Client: What surface of the target does this binder cover? The target is an archaeal HEPN domain-containing protein: MDTSDIKLREVYILRDLSEYFRLREMLNEILSSYNVKSSLEILKKIERGELPEHPTYEDYLEAKSLEEDLKLLRESLKKQFEELI

The starting design is a 93-residue minibinder: SLKALQILLEKFFKAEDGDEEAIKAFLKYFEEVAIELAKAYLKEKGGSKEKIKSVVSEIEEAYSNNKVGGPTVIIDILVKALKEADEDEDEDD

In silico complex, binder last:
């Protein structure tokens, strides 16, 4: 196997790590602004009347999307790590 | 040959919990691994010492000038440098 091919794989892993960390920071910023630990808690606060539906619902959708993206990216990183060992 | 990457992933998982010291350790080690990869790849492709120093300096500056956004900038620098090295090799007359 060419050493250049191995290093390109390592670059892709570094890229995924950087992206995971960036998305996590974006999610944490949203969740902390509502003092919650998950997007579902934002939705429940809207349903209980503790927060207005607008503009809060857009933040809920973004947080939910980030949670889904992070889950997929974490699974990808786990698979790539297992291929290294 | 991939031990450095394994250590980086371990630091990543520790930093995932949001601990500031773990985040700092991850960010510093990310820079170090990126520099090591840039050096190794550019040397393999016949890059000049001057080119390698330039790319390393860009990565170091990105680390110094950015907080948690540093890895994204570092990756952009690394990917661009690798693409340029590959294109130069393919353009032989």
């Amino acid at each position: 196997m060419d050493t250049s091919d191995i290093k390109l794989r390592e670059v892709y892993i570094l890229r995924d790590l950087s992206e995971y960390f960036r998305l996590r920071e974006m999610l944490n910023e949203i969740l902390s602004s509502y003092n919650v630990k998950s997007s579902l808690e934002i939705l429940k606060k809207i349903e209980r009347g503790e927060l207005p539906e607008h503009p809060t619902y857009e933040d809920y959708l973004e947080a939910k999307s980030l949670e889904e993206d992070l889950k997929l990216l974490r699974e990808s990183l786990k698979k790539q790590f297992e291929e290294l060992i | 040959s991939l031990k450095a990457l394994q250590i980086l992933l371990e630091k990543f998982f520790k930093a995932e919990d949001g601990d500031e010291e773990a985040i700092k350790a991850f960010l510093k080690y990310f820079e170090e691994v990126a520099i090591e990869l840039a050096k190794a790849y550019l040397k393999e492709k016949g890059g000049s010492k001057e080119k390698i120093k330039s790319v390393v300096s860009e990565i170091e500056e990105a680390y110094s000038n950015n907080k948690v956004g540093g890895p994204t900038v570092i990756i952009d620098i690394l990917v661009k440098a690798l693409k340029e090295a590959d294109e130069d090799e393919d353009e032989d007359d």

Consultant: A largely hydrophobic, helical face, with the target's Ile13, Leu14, Leu17 and Phe21 on one stretch and Leu77, Phe81 and Leu84 on another. Its polar residues include Glu10, Tyr20, Arg24 and Arg74. All the structures and binding effects we discuss are computed predictions, not measurements. Each mutant is compared with the template, the best design so far.

Client: Does E16P in the binder do anything to binding at all?

Consultant: Yes, it is predicted to weaken it. Glu16, in the binder's first helix, hydrogen-bonds to target Tyr20, forms a salt bridge with Arg74 and bonds to Arg24 through its backbone. The mutant has no reliable bound pose, but proline probably sacrifices the side-chain bonds and strains the helix.

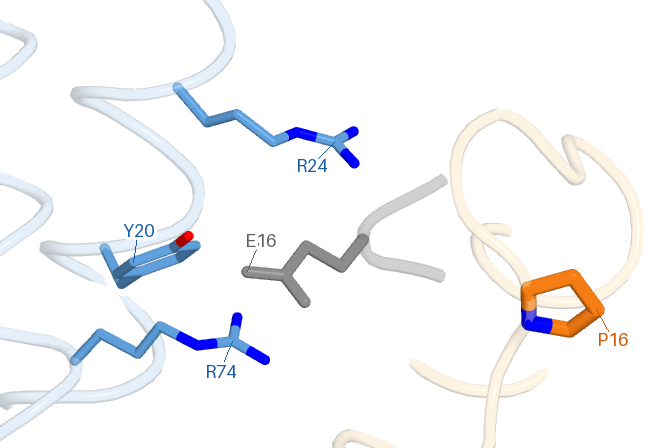
E16P is overlaid on the template's pose near target Tyr20, Arg24 and Arg74, with the old side chain gray, the new one orange and target residues blue. Each close-up shows one of several predicted models, with close polar atoms joined by dashes; some don't hold up in repeat predictions, and the text doesn't count them.

Client: Would L37R+E44G hurt the binder's grip on the target?

Consultant: Yes, predicted binding weakens. In the binder's second helix, Leu37 rests against target Lys7, Glu10 and Leu14, while Glu44 only grazes Thr3 and Ser4. A charge beside target Leu14 may be the trouble, but the edits come together and the mutant's placement is uncertain.

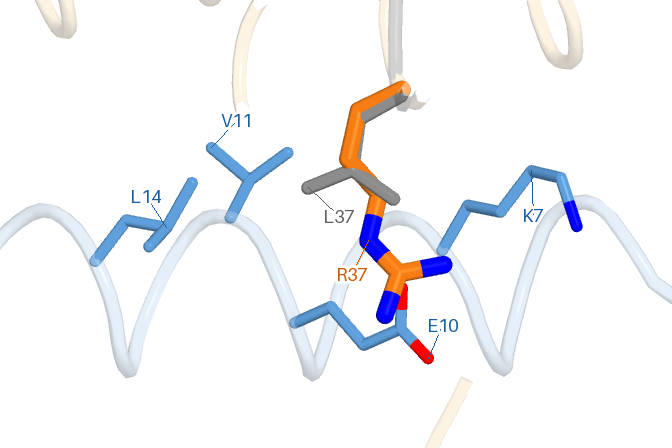
L37R is overlaid on the template's pose near target Lys7, Glu10, Val11 and Leu14.

Client: Would L2M+Q6I tighten or loosen the grip?

Consultant: Tighten it, by prediction, so this becomes the template. Binder Met2 keeps leucine's contact with target Leu84, while position 6 shifts from target Phe81 to Leu84 and Ile85. Binder Glu10 now meets that Phe81, and binder Leu9 gains target Leu77. Isoleucine plausibly suits this greasy patch better than glutamine, though either edit could be responsible.

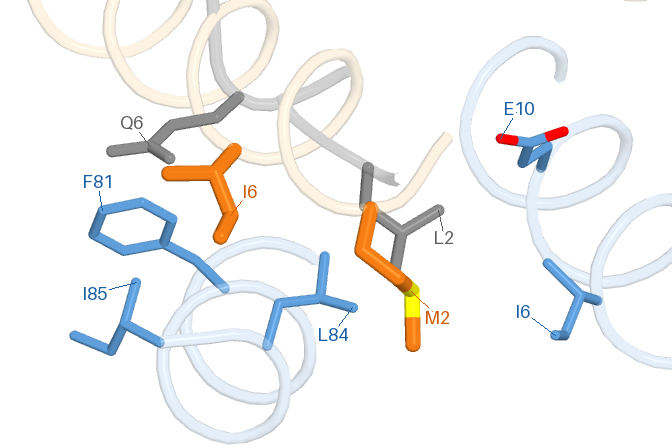
L2M+Q6I is shown with target residues including Phe81, Leu84 and Ile85.

Client: Does F13L weaken the interaction between binder and target?

Consultant: Yes, the modelled interaction is much weaker. Binder Phe13 lies against target Arg74, Lys78 and Phe81, whereas leucine just brushes Arg74. The broad ring seems necessary to span two long side chains and an aromatic neighbour.

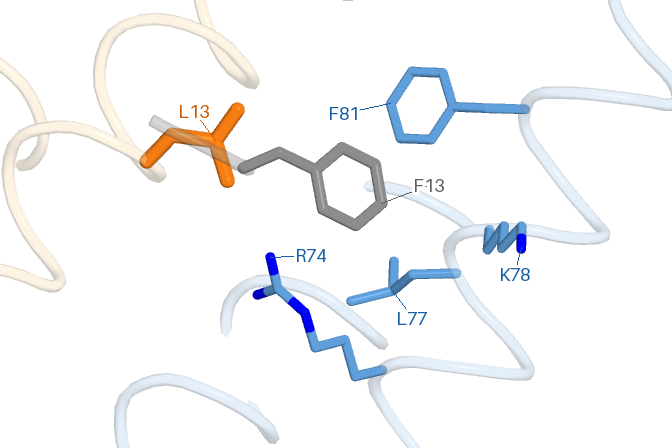
F13L is shown with target Arg74, Leu77, Lys78 and Phe81.

Client: Does L5K+E44D+L82D affect binding at all?

Consultant: Yes, it is expected to weaken it greatly, and no dependable pose emerges. In the template, Leu5 nestles among target Glu10, Ile13 and Leu84, Glu44 pairs with target Lys7, and Leu82 skims target Val11. New charges near hydrophobic surface and a shortened salt-bridge partner could all contribute.

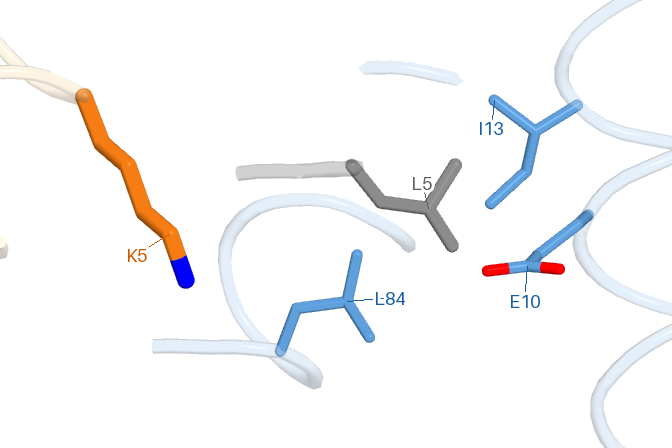
L5K is overlaid on the template's pose near target Glu10, Ile13 and Leu84.

Client: Would K83E hurt the grip?

Consultant: No, predicted binding holds about steady, and the template keeps its lysine. Neither side chain makes a lasting target contact from this spot in the binder's fourth helix, which may be why reversing the charge matters so little.

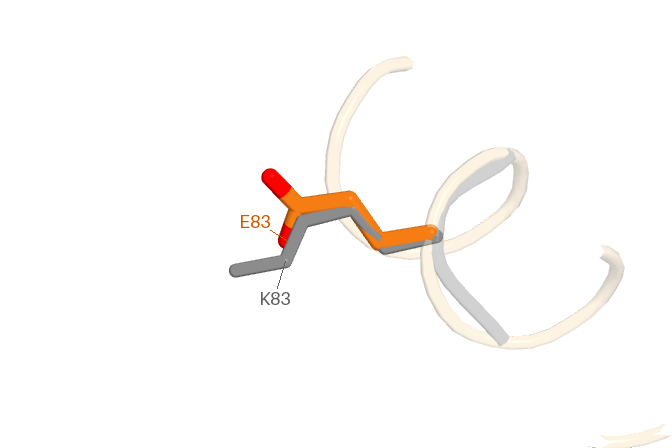
K83E is shown with no target residue near enough to draw.

Client: Would E10R+D17E+F30G tighten or loosen it?

Consultant: Loosen it sharply, the predictions say, leaving no trustworthy pose. Binder Glu10 normally leans on target Phe81, loop residue Asp17 grazes target Arg24, and Phe30 covers target Leu14 and Leu17. Replacing that ring with glycine probably leaves a hollow and destabilizes the helix, though the other edits may share the blame.

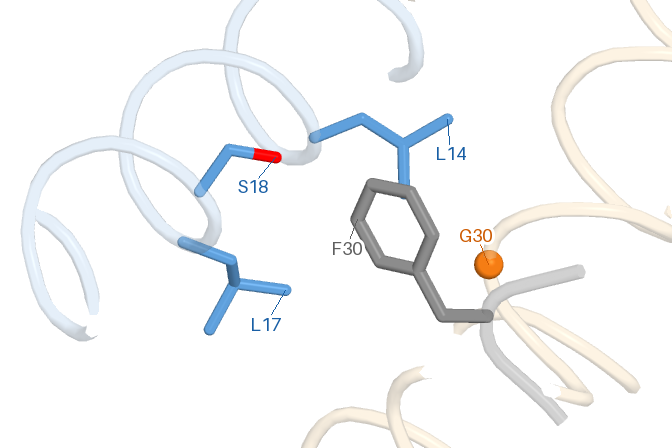
F30G is shown with target Leu14, Leu17 and Ser18.

Client: Does A15T weaken the interaction?

Consultant: Yes, the computed interaction weakens. Binder Ala15 lightly touches target Phe21 and Arg24, and threonine holds neither contact. Binder Leu9 also loses target Leu77. A branched side chain, less suited to helices, may shift how the first helix sits.

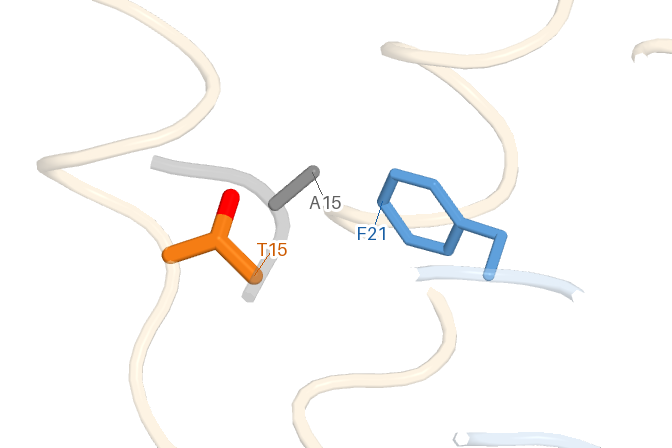
A15T is shown with target Phe21.

Client: Does I75V do anything to binding?

Consultant: Yes, it strengthens predicted binding and joins the template. In the binder's fourth helix, valine keeps isoleucine's contacts with target Leu14 and Arg15 but gives up Ser18. Trimming one carbon might ease crowding, though the contacts alone don't explain the gain.

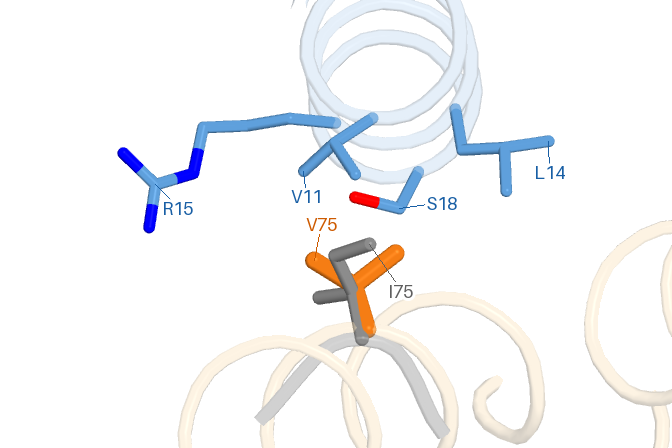
I75V is shown with target Val11, Leu14, Arg15 and Ser18.

Client: Would F13L hurt the grip of this new template?

Consultant: Yes, it is again predicted to weaken binding greatly. Leucine retains none of the ring's contacts with target Arg74, Lys78 and Phe81, and binder Ile6 comes away from target Leu84 and Ile85. Being hydrophobic is apparently not enough here.

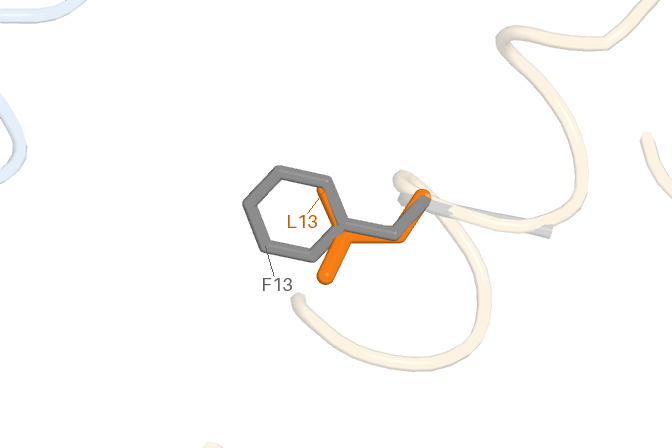
F13L is shown with the template overlaid on the mutant's pose and no target residue near enough to draw.

Client: Would G18V tighten or loosen the hold?

Consultant: Loosen it a great deal, by prediction. Binder Gly18 sits in a loop, just within reach of target Arg24, and the mutant cannot be placed with confidence. Glycine allows backbone angles that valine resists, so the loop's shape may be what suffers.

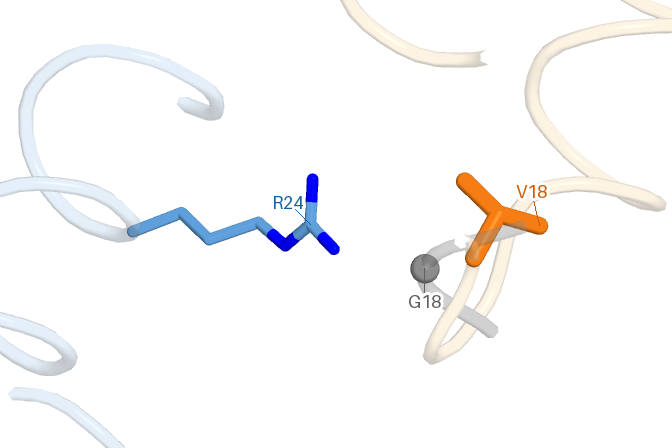
G18V is shown with target Arg24.

Client: Does G18V+V79A weaken the interaction?

Consultant: Yes, the predicted loss is large. Binder position 18 loses its faint contact with target Arg24, as does position 79 with target Val11 and Arg15. The backbone hydrogen bond from binder Ala15 to that Arg24 also goes, consistent with a distorted loop. Given its effect alone, G18V could account for this.

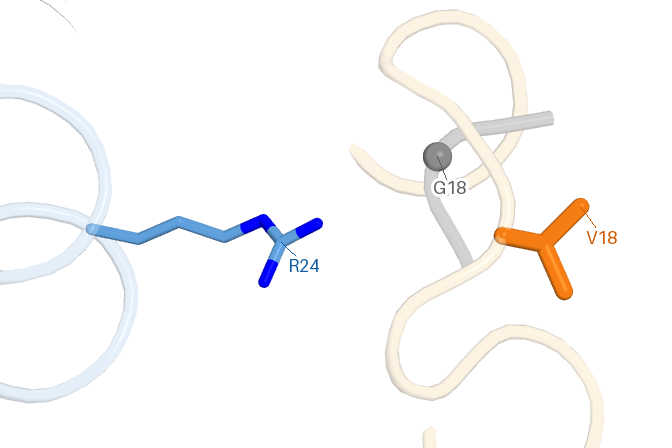
G18V is shown beside target Arg24.

Client: Does L8R change binding at all?

Consultant: Yes, computed binding is far weaker, with no convincing pose. Binder Leu8 sits against target Leu17, in the middle of the hydrophobic face. Arginine would probably bury a charge there without a partner.

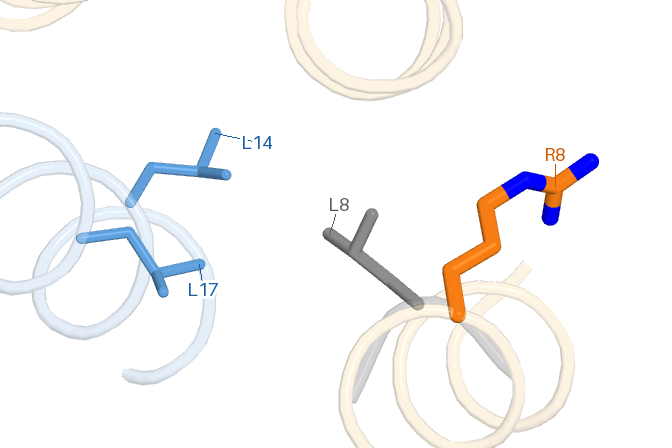
L8R is shown with target Leu14 and Leu17.

Client: Would L5G+A34S hurt the grip?

Consultant: Yes, weaker binding is expected. Binder Gly5 hardly reaches target Glu10, Ile13 and Leu84, which leucine presses against, while Ser34 grazes target Leu14 much as alanine does. That points to the missing leucine, without isolating it.

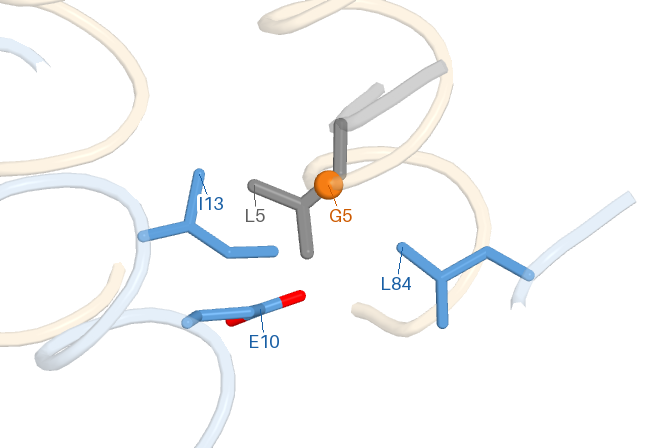
L5G is shown with target Glu10, Ile13 and Leu84.

Client: Would E16Q+A40H+P71I tighten or loosen it?

Consultant: Tighten it, as modelled, and all three edits enter the template. Binder Gln16 trades the salt bridge with target Arg74 for hydrogen bonds to both Arg74 and Tyr20. Binder Ile71 keeps proline's contact with target Ser18 and adds Phe21, while His40 loses alanine's light touch on target Lys7. An amide bridging two polar groups and extra cover for an aromatic ring are both plausible gains, but the credit can't be divided.

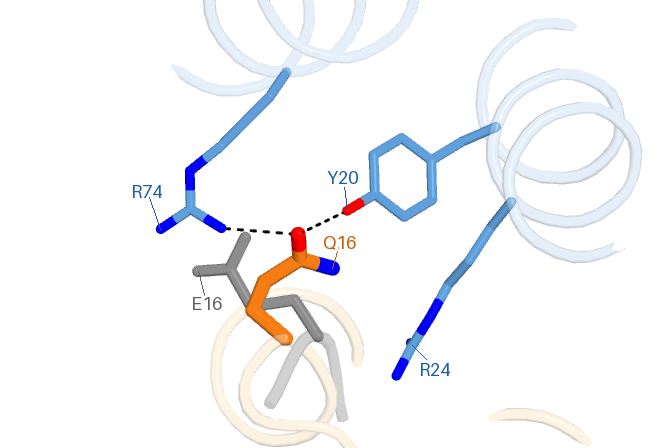
E16Q is shown with target Tyr20, Arg24 and Arg74.

Client: Does Q16E+G18V+T72V weaken the interaction?

Consultant: Yes, predicted binding falls steeply. Binder Glu16 recovers the salt bridge to target Arg74 but loses Tyr20. Binder Val72 sits more snugly than threonine against target Ser18 and Arg22, and Val18, like glycine, only skims target Arg24. G18V is the leading suspect because it is damaging alone, so this says little about the other two.

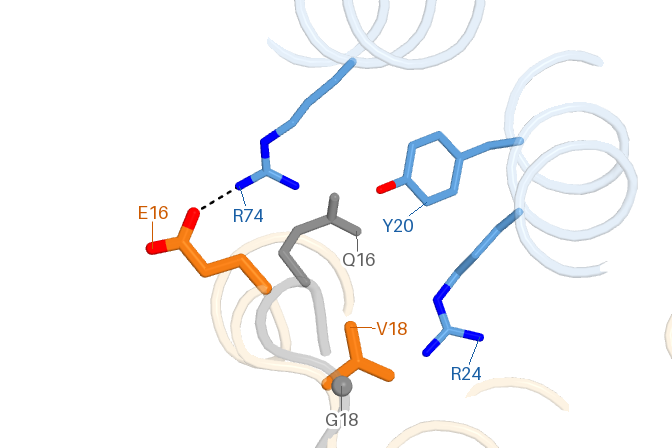
Q16E+G18V is shown with target Tyr20, Arg24 and Arg74.

Client: Does L5N+V79W do anything to binding?

Consultant: Yes, it is predicted to weaken it greatly. Binder Asn5 still contacts target Glu10 and Ile13, even adding a hydrogen bond to the Glu10 backbone. Position 79 moves from target Met1 and Thr3 to Val11 and Tyr12, and binder Tyr41 loses target Leu8 and Glu10. A polar group may serve poorly in leucine's place, or the bulky tryptophan may displace its neighbours.

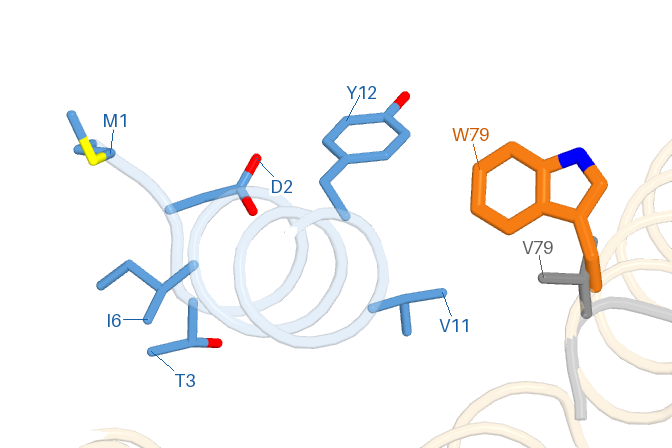
V79W is shown with target residues including Met1, Thr3, Val11 and Tyr12.

Client: Which design comes out best overall?

Consultant: The one carrying L2M+Q6I+E16Q+A40H+P71I+I75V. It is predicted to bind far better than the start, with a confidently modelled interface. Its sequence is: SMKALIILLEKFFKAQDGDEEAIKAFLKYFEEVAIELAKHYLKEKGGSKEKIKSVVSEIEEAYSNNKVGGITVIVDILVKALKEADEDEDEDD

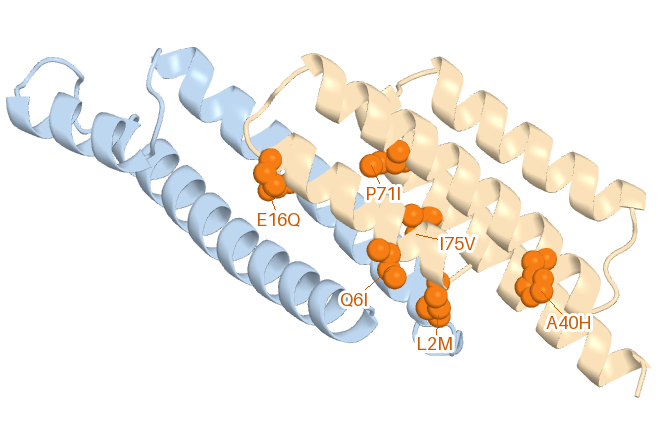
The whole final complex is shown with the target pale blue, the binder pale orange and side chains that differ from the start as orange spheres.

Client: So what does this target want from a binder?

Consultant: The predictions favor broad hydrophobic cover. On the binder's first helix, that means leucines at 5 and 8 against target Ile13 and Leu17, and phenylalanine at 13 spanning target Arg74, Leu77, Lys78 and Phe81. Binder Phe30 and Leu37 cover target Leu14. Binder Leu9, Phe12 and Phe26 also surround target Leu17, though no edit tests them.

They favor valine over isoleucine at binder position 75. With support only from combined edits, they also favor Met2 and Ile6 by target Leu84, Ile71 by target Phe21, and a hydrogen-bonding Gln16 between target Tyr20 and Arg74.

In the binder, they argue against charge at 8, leucine at 13, proline at 16, and branched replacements for the small Ala15 and Gly18. Less directly, they warn against polar or charged residues at 5 and 37, and glycine at 5 or 30.